Antibody Fv variants against Electrophorus electricus galectin

Target, galectin from Electrophorus electricus: KCLFSLQNKSYTEPIPGGLKLGQALFFQGVVPSDCERFVIDLKTGTKDDGNIAFHFSACMSHVCCDTFRNRAWEKQYNTAWSPFAKGAAFDMFMVIKQEGYEVIVNGQMFCMFNHRMPLESWFVDQQLTLLSIKWTMLI

Starting Fv (heavy chain H: and light chain L:, each numbered sequentially): VH: EVQLVQSGAEVKKPGSSVKVSCKASGYTFTDSVMHWVRQAPGQGLEWIGEIAVLFDLVKYNQKFKDRATLTVDKSTSTAYMELSSLRSEDTAVYYCARTLFYDGEGAFDVWGQGTLVTVSS VL: DIQMTQSPSSVSASVGDRVTITCKASQSIDDYLAWYQQKPGKSPKLLIYKAGNLQSGVPSRFSDSGSGTDFTLTISSLQPEDFATYFCQQVFSLPLTFGGGTKVEIK

Structure prediction before any mutation:
Amino acid sequence: KCLFSLQNKSYTEPIPGGLKLGQALFFQGVVPSDCERFVIDLKTGTKDDGNIAFHFSACMSHVCCDTFRNRAWEKQYNTAWSPFAKGAAFDMFMVIKQEGYEVIVNGQMFCMFNHRMPLESWFVDQQLTLLSIKWTMLI
Amino acid sequence: EVQLVQSGAEVKKPGSSVKVSCKASGYTFTDSVMHWVRQAPGQGLEWIGEIAVLFDLVKYNQKFKDRATLTVDKSTSTAYMELSSLRSEDTAVYYCARTLFYDGEGAFDVWGQGTLVTVSS
Amino acid sequence: DIQMTQSPSSVSASVGDRVTITCKASQSIDDYLAWYQQKPGKSPKLLIYKAGNLQSGVPSRFSDSGSGTDFTLTISSLQPEDFATYFCQQVFSLPLTFGGGTKVEIK
Repeated sequence: KCLFSLQNKSYTEPIPGGLKLGQALFFQGVVPSDCERFVIDLKTGTKDDGNIAFHFSACMSHVCCDTFRNRAWEKQYNTAWSPFAKGAAFDMFMVIKQEGYEVIVNGQMFCMFNHRMPLESWFVDQQLTLLSIKWTMLI
Repeated sequence: EVQLVQSGAEVKKPGSSVKVSCKASGYTFTDSVMHWVRQAPGQGLEWIGEIAVLFDLVKYNQKFKDRATLTVDKSTSTAYMELSSLRSEDTAVYYCARTLFYDGEGAFDVWGQGTLVTVSS
Repeated sequence: DIQMTQSPSSVSASVGDRVTITCKASQSIDDYLAWYQQKPGKSPKLLIYKAGNLQSGVPSRFSDSGSGTDFTLTISSLQPEDFATYFCQQVFSLPLTFGGGTKVEIK
């Protein structure tokens, strides 16, 4: 259910060399004032297989995380609180730990999404409702 | 047993402040988002705000933003709601209620017993 | 803000009757809806969370249906202890909002 977002176009960008332990993705963006939900997906393989290692679907009251593989969503991992707010800027790290993806928002540890798939994510795909977003890989 | 136990009833004069406490027991306090809700006599439920306990970060209903203050004391597992500049229409039963932060469903699965705050001259 | 509209505002029914309460959201809330029962002088009690999920300890005669904007709470065979006011709540968007309530009276 958290999979439905405000529609707009999406960006798919490669992750050079794939994801490795100890690396982090750093996102900076502004949540539009009319945004109810935004999505960031870390995808594996080619984009045609549709597999998503880490689906991050953020609403203003909660965040839903899941994995999509074998043409199906798995078990949702939800929080009952969201660090995001309409019209607000944010900084977010997705840190690649042995256990999973550690998500840090505005300097605060927010959640951990345990690995379900091998650490082979090659693409960042974001569905745009954000006013601006950019990401970079940190070592 | 999970419990939320609130402080006793209060009678206040217009223009003063009230601070209601909500002591949690039977679970890990920092695993919760604590909500505050009020119910005026014979009326429905109105959400005041929430505090994500682990983060000590608050989101308010805009209606209350300038008058309400939500805080927690992690050492005593106690949440507080302070409402300032009281008026007669603030007369209500004030509830604390929790949602578990991780694996939470967003619903308020445990409620305090309520604290009647009466504002009269 | 998401408005939650409950109907009816009250209903009188006999023990054994099927009672249906409707809750409408002013915009989609997916399945982020909860139902509460409140007896006079008591705090609300959670019945159903994230639409369709019965809280532990709640009798199976309580159920709900719906998603998006239209939701229904059903009591399949009304019991004397079900005399109460029922509230829906959306937990999708801030501020969290409640329906106006439905008072169920036993004849």

The structures and binding effects described here, however plausible, were predicted rather than measured.

1. L:F92->H weakened predicted binding. In the parent, this CDR-L3 phenylalanine lay against target H62, and its backbone hydrogen-bonded to target S61. The mutant could not be placed reliably on the target, so its contacts were unknown. The smaller, more polar histidine ring may have been a poorer partner for target H62. The starting design remained the parent.

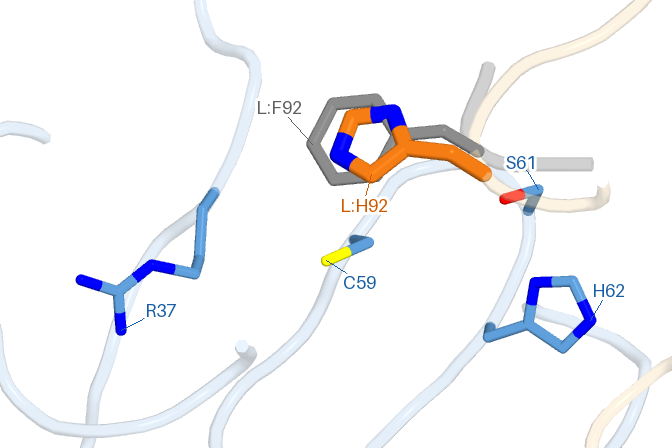
L:F92->H with target R37, C59, S61 and H62, showing the old side chain in gray, the new one in orange and the target residues in blue. The close-ups each come from a single predicted structure, whose polar contacts are dashed; some don't hold up in repeat predictions, and the text doesn't count them.

2. For H:G104->T/L:K50->Q, predicted affinity was lower. L:K50 in CDR-L2 had hydrogen-bonded to target Q76, while H:G104 in CDR-H3 had only grazed target N78 and A80. No dependable binding mode emerged for the mutant. Glutamine might have failed to reproduce the lysine's bond, or the branched threonine might have strained the loop, but the effects could not be separated. Neither substitution was kept.

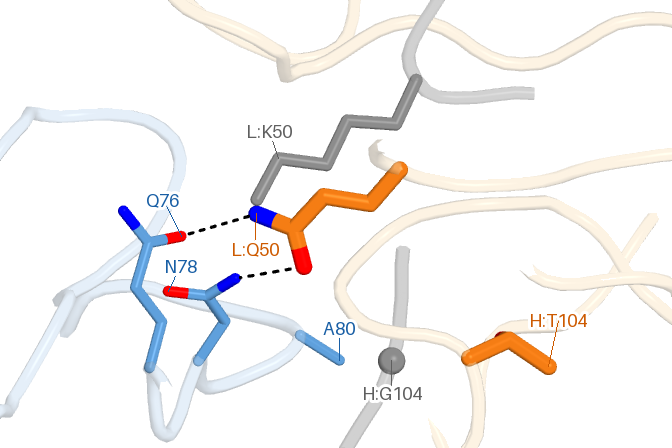
H:G104->T/L:K50->Q with target Q76, N78 and A80.

3. H:A52->S/H:G106->L gave stronger predicted binding. Serine at H:52 in CDR-H2 rested against target W81, as alanine had. In CDR-H3, glycine had scarcely reached target A80, whereas leucine packed against target H62, N78 and A80. Nearby, H:V33 gained contact with target A80 and H:Y102 with target T79, while H:T99 eased away from target A80. Filling empty space with a nonpolar side chain seemed the likelier source of the gain, although this pair alone could not establish that. The double mutant became the parent.

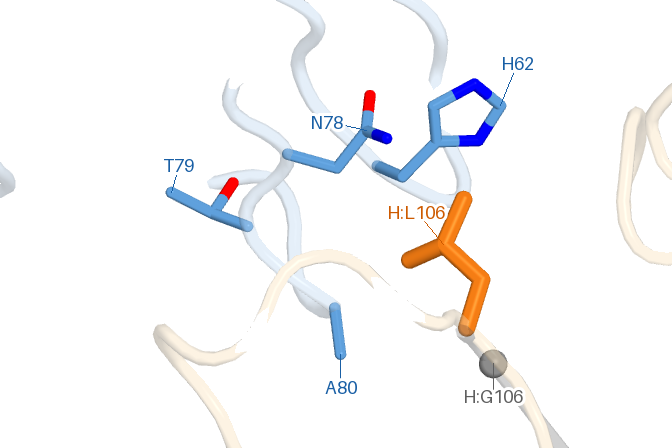
H:G106->L with target H62, N78, T79 and A80.

4. With H:T99->I, predicted binding was much weaker. The parent's threonine, at the base of CDR-H3, made only marginal contact with target A80, and the mutant's position on the target was uncertain. So slight a contact did not explain so large a loss. The threonine's size or hydroxyl may instead have helped shape the loop, and it was retained.

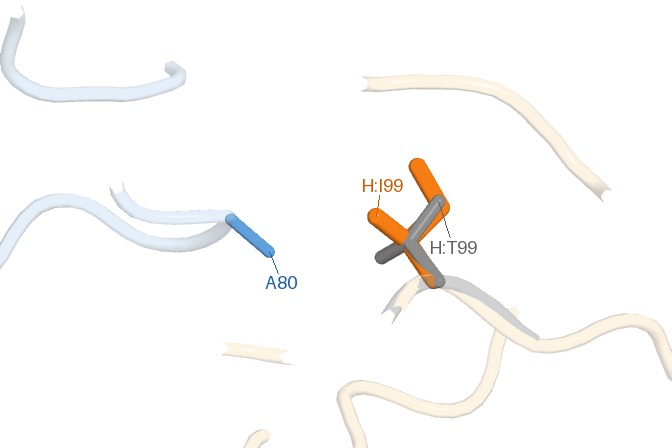
H:T99->I with target A80.

5. H:V33->A/L:S28->N lowered predicted affinity sharply. H:V33 in CDR-H1 had touched target A80 and W81, whereas L:S28 in CDR-L1 had no consistent partner on the target. The modelled mutant complex was too uncertain to interpret. Trimming valine to alanine plausibly removed useful nonpolar packing, though an indirect effect of the asparagine could not be excluded. The parent stayed unchanged.

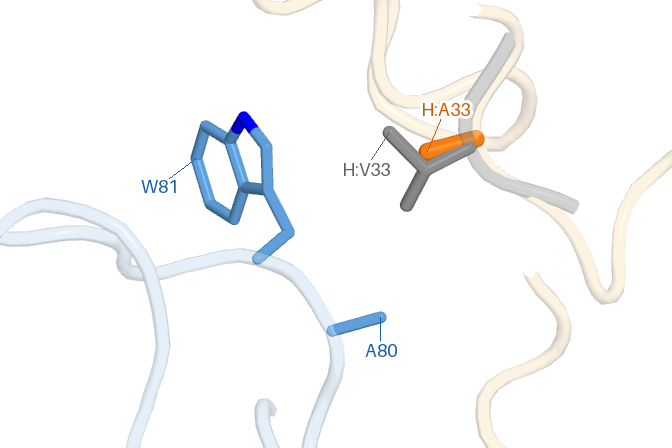
H:V33->A, overlaid on the parent's pose, with target A80 and W81.

6. H:S52->A raised predicted affinity. Both residues packed against target W81, and a methyl group probably suited the indole ring better than a hydroxyl did. The L:V91 backbone gained a hydrogen bond to target S61 and L:F92 reached target E36, while H:V33 lost contact with target W81. This mutant became the parent. It differed from the start only by H:G106->L, which tied the improvement in mutant 3 to the leucine.

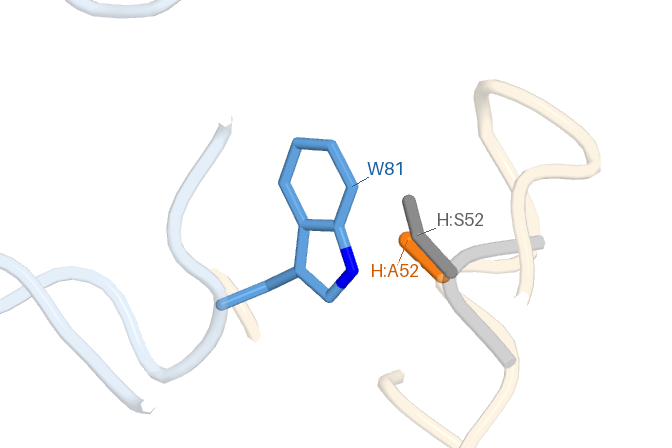
H:S52->A with target W81.

7. After H:A52->F/L:V91->L, predicted binding was far weaker. Phenylalanine still met target W81, and the leucine in CDR-L3 preserved the backbone hydrogen bonds that valine had made to target S61 and H62. However, H:F55 lost its packing against target W81, and H:Y102 lost target T79. A bulky ring at H:52 may have crowded its neighbour off the tryptophan, but the light-chain substitution could also have contributed. Both were dropped.

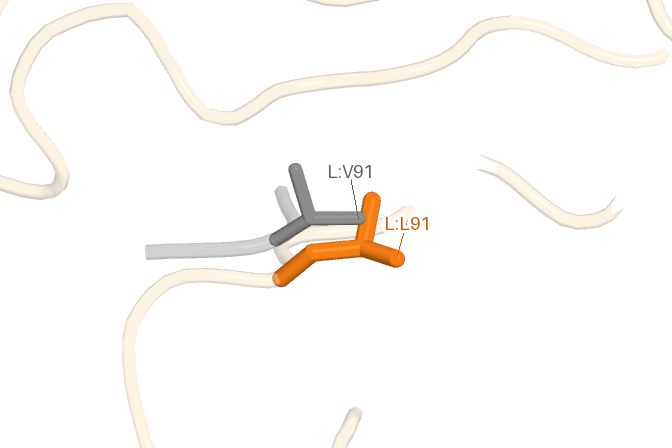
L:V91->L, with no target residue close enough to be drawn.

8. H:D103->L led to much lower predicted affinity. This CDR-H3 aspartate had formed a salt bridge with target K75, packed against target Y77 and shared a backbone-to-backbone hydrogen bond with target N78. Leucine made no lasting contact with the target. H:Y102 also lost target T79 and L:F92 lost target E36, although H:V33 regained target W81. The charge pair probably anchored this stretch of the loop, a job that a nonpolar side chain of similar shape could not do. Aspartate was kept.

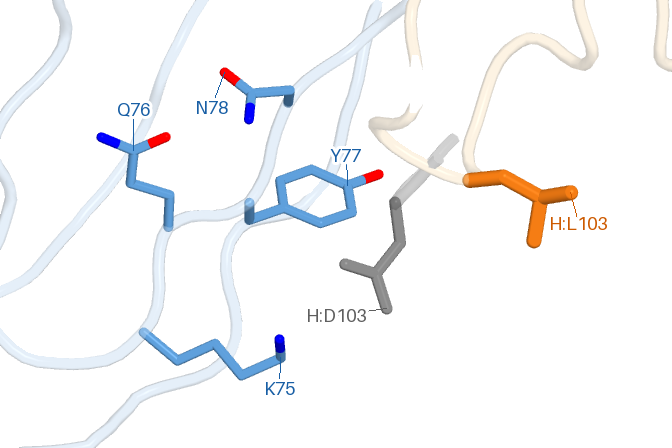
H:D103->L with target K75, Q76, Y77 and N78.

9. H:Y102->N/H:L106->F greatly weakened predicted binding. The CDR-H3 tyrosine had lain against target Y77, T79 and C111 and hydrogen-bonded to the backbone of target F110. Asparagine offered only a hydrogen bond to target Y77. Phenylalanine at H:106 touched the same residues as leucine had, and H:V33 shifted from target A80 to W81. Losing the tyrosine's reach and ring surface looked the likelier cause, although neither substitution was tested alone. The parent was retained.

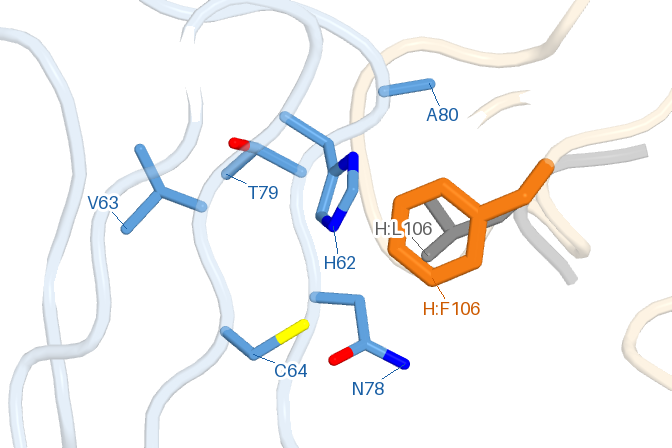
H:L106->F with target H62, C64, N78, T79 and A80.

10. For H:F101->N, predicted affinity was lower. This CDR-H3 position kept its backbone hydrogen bond with target A80 and its contact with target W81, but no longer reached target T79 or F110. H:E50 and H:K59 came away from target W81, and L:V91 lost its bond to target S61, while L:Y32 gained one to target N78. A polar amide may have been costly to bury in these largely nonpolar surroundings. It was not carried forward.

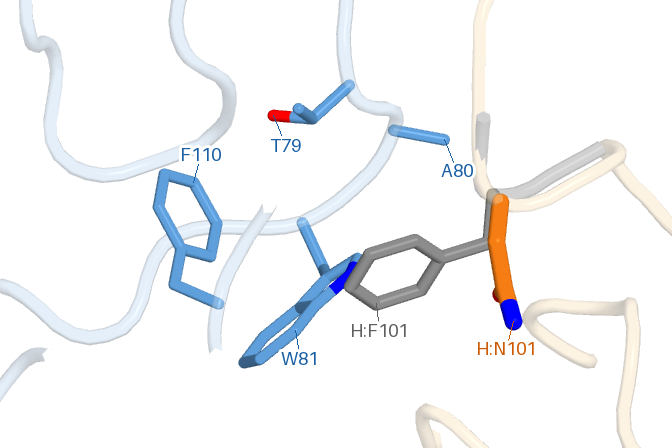
H:F101->N with target T79, A80, W81 and F110.

11. H:F101->M left predicted binding about the same. Like asparagine, methionine kept the backbone bond with target A80 and the contact with target W81 while giving up target T79 and F110. Contacts of H:E50, L:V91 and L:F92 with target W81, S61 and E36, respectively, also lapsed. Since the two replacements had the same direct partners, methionine's greater hydrophobicity probably accounted for its better showing. Phenylalanine stayed in the parent.

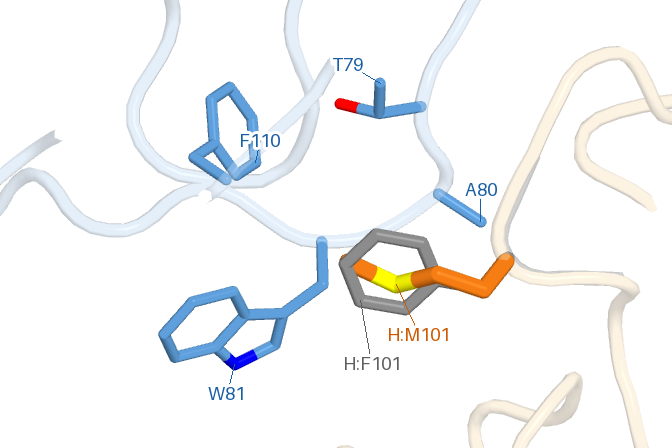
H:F101->M with target T79, A80, W81 and F110.

12. With H:V33->Y/L:L94->Q, predicted affinity was far lower. H:V33 had rested against target A80, and L:L94 in CDR-L3 against target M60 and S61. The mutant yielded no trustworthy complex. Tyrosine may have been too large for the valine's space, and glutamine too polar beside the target methionine, but their shares of the loss were unresolved. Neither was adopted.

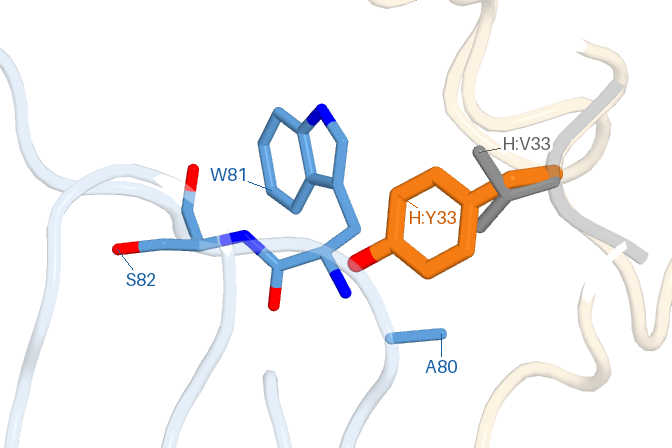
H:V33->Y, overlaid on the parent's pose, with target A80, W81 and S82.

13. H:F101->L strengthened predicted binding. Leucine kept the backbone hydrogen bond with target A80 but none of the ring's packing against target T79, W81 and F110. The H:G104 backbone gained a hydrogen bond to target N78. Meanwhile, H:K59 lost its bond to the backbone of target F84, L:V91 its bond to target S61, and L:L94 its contact with target M60. These contacts did not readily explain the gain. Taken with asparagine and methionine, the result suggested that the position favored a nonpolar side chain, perhaps a compact one that let the loop settle. This mutant became the parent.

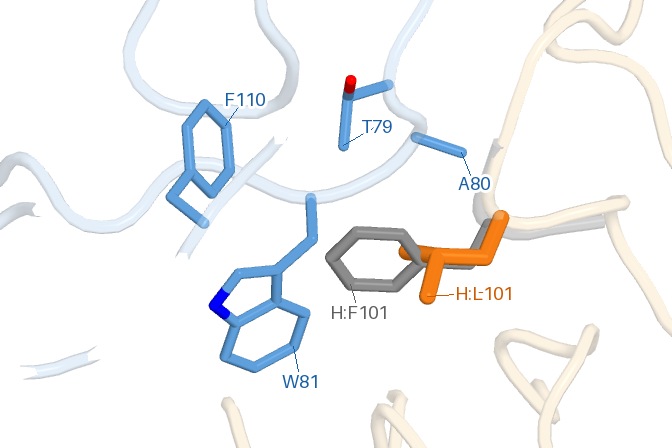
H:F101->L with target T79, A80, W81 and F110.

14. H:F55->S/L:F92->T resulted in weaker predicted binding. H:F55 in CDR-H2 had covered target W81, Q108 and F110, whereas serine had no persistent target contact. Threonine at L:92 preserved the backbone hydrogen bond to target S61 but lost the packing against target E36. Removing either ring could have been responsible, and both substitutions were discarded.

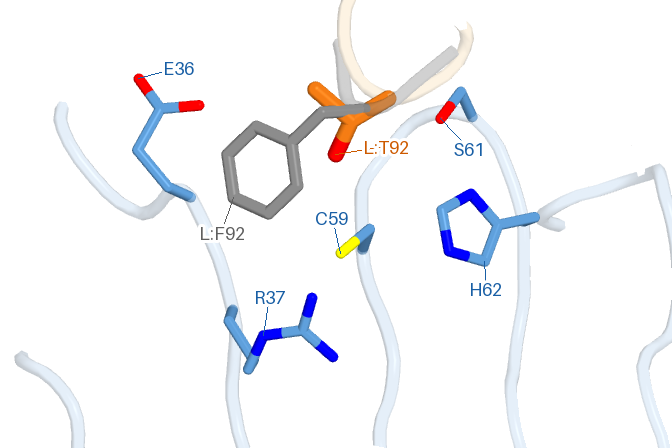
L:F92->T with target E36, R37, C59, S61 and H62.

Mutant 13 ranked best overall. It differed from the start by H:F101->L/H:G106->L, had much higher predicted affinity, and formed a confidently modelled interface.

Final Fv: VH: EVQLVQSGAEVKKPGSSVKVSCKASGYTFTDSVMHWVRQAPGQGLEWIGEIAVLFDLVKYNQKFKDRATLTVDKSTSTAYMELSSLRSEDTAVYYCARTLLYDGELAFDVWGQGTLVTVSS VL: DIQMTQSPSSVSASVGDRVTITCKASQSIDDYLAWYQQKPGKSPKLLIYKAGNLQSGVPSRFSDSGSGTDFTLTISSLQPEDFATYFCQQVFSLPLTFGGGTKVEIK

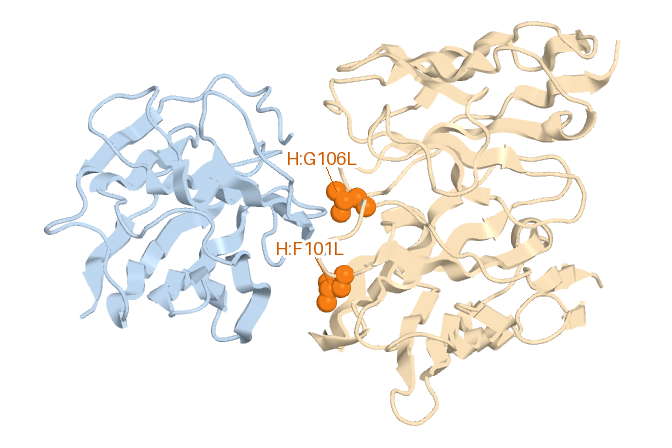
The whole final complex, with the target in pale blue, the binder in pale orange and the side chains of H:F101->L/H:G106->L as orange spheres.

Overall, the predictions favored a binder that laid CDR-H3 along target K75 to A80 and surrounded target W81 with CDR-H2. In CDR-H3, that meant aspartate at H:103 to pair with target K75, leucine at H:106 to fill the space by target H62, N78 and A80, and leucine at H:101, whose backbone bonded to target A80. Alanine was preferred at H:52 beside target W81, and phenylalanine at L:92 near target E36 and S61. Paired substitutions gave more tentative support to tyrosine at H:102, phenylalanine at H:55, valine at H:33, glycine at H:104, lysine at L:50 and leucine at L:94.

The predictions disfavored replacing the H:103 charge with a nonpolar group, putting polar side chains at H:52, H:101 or L:92, and using isoleucine at H:99. Bulky rings at H:33 and H:52 also looked best avoided, though they were tried only alongside other substitutions.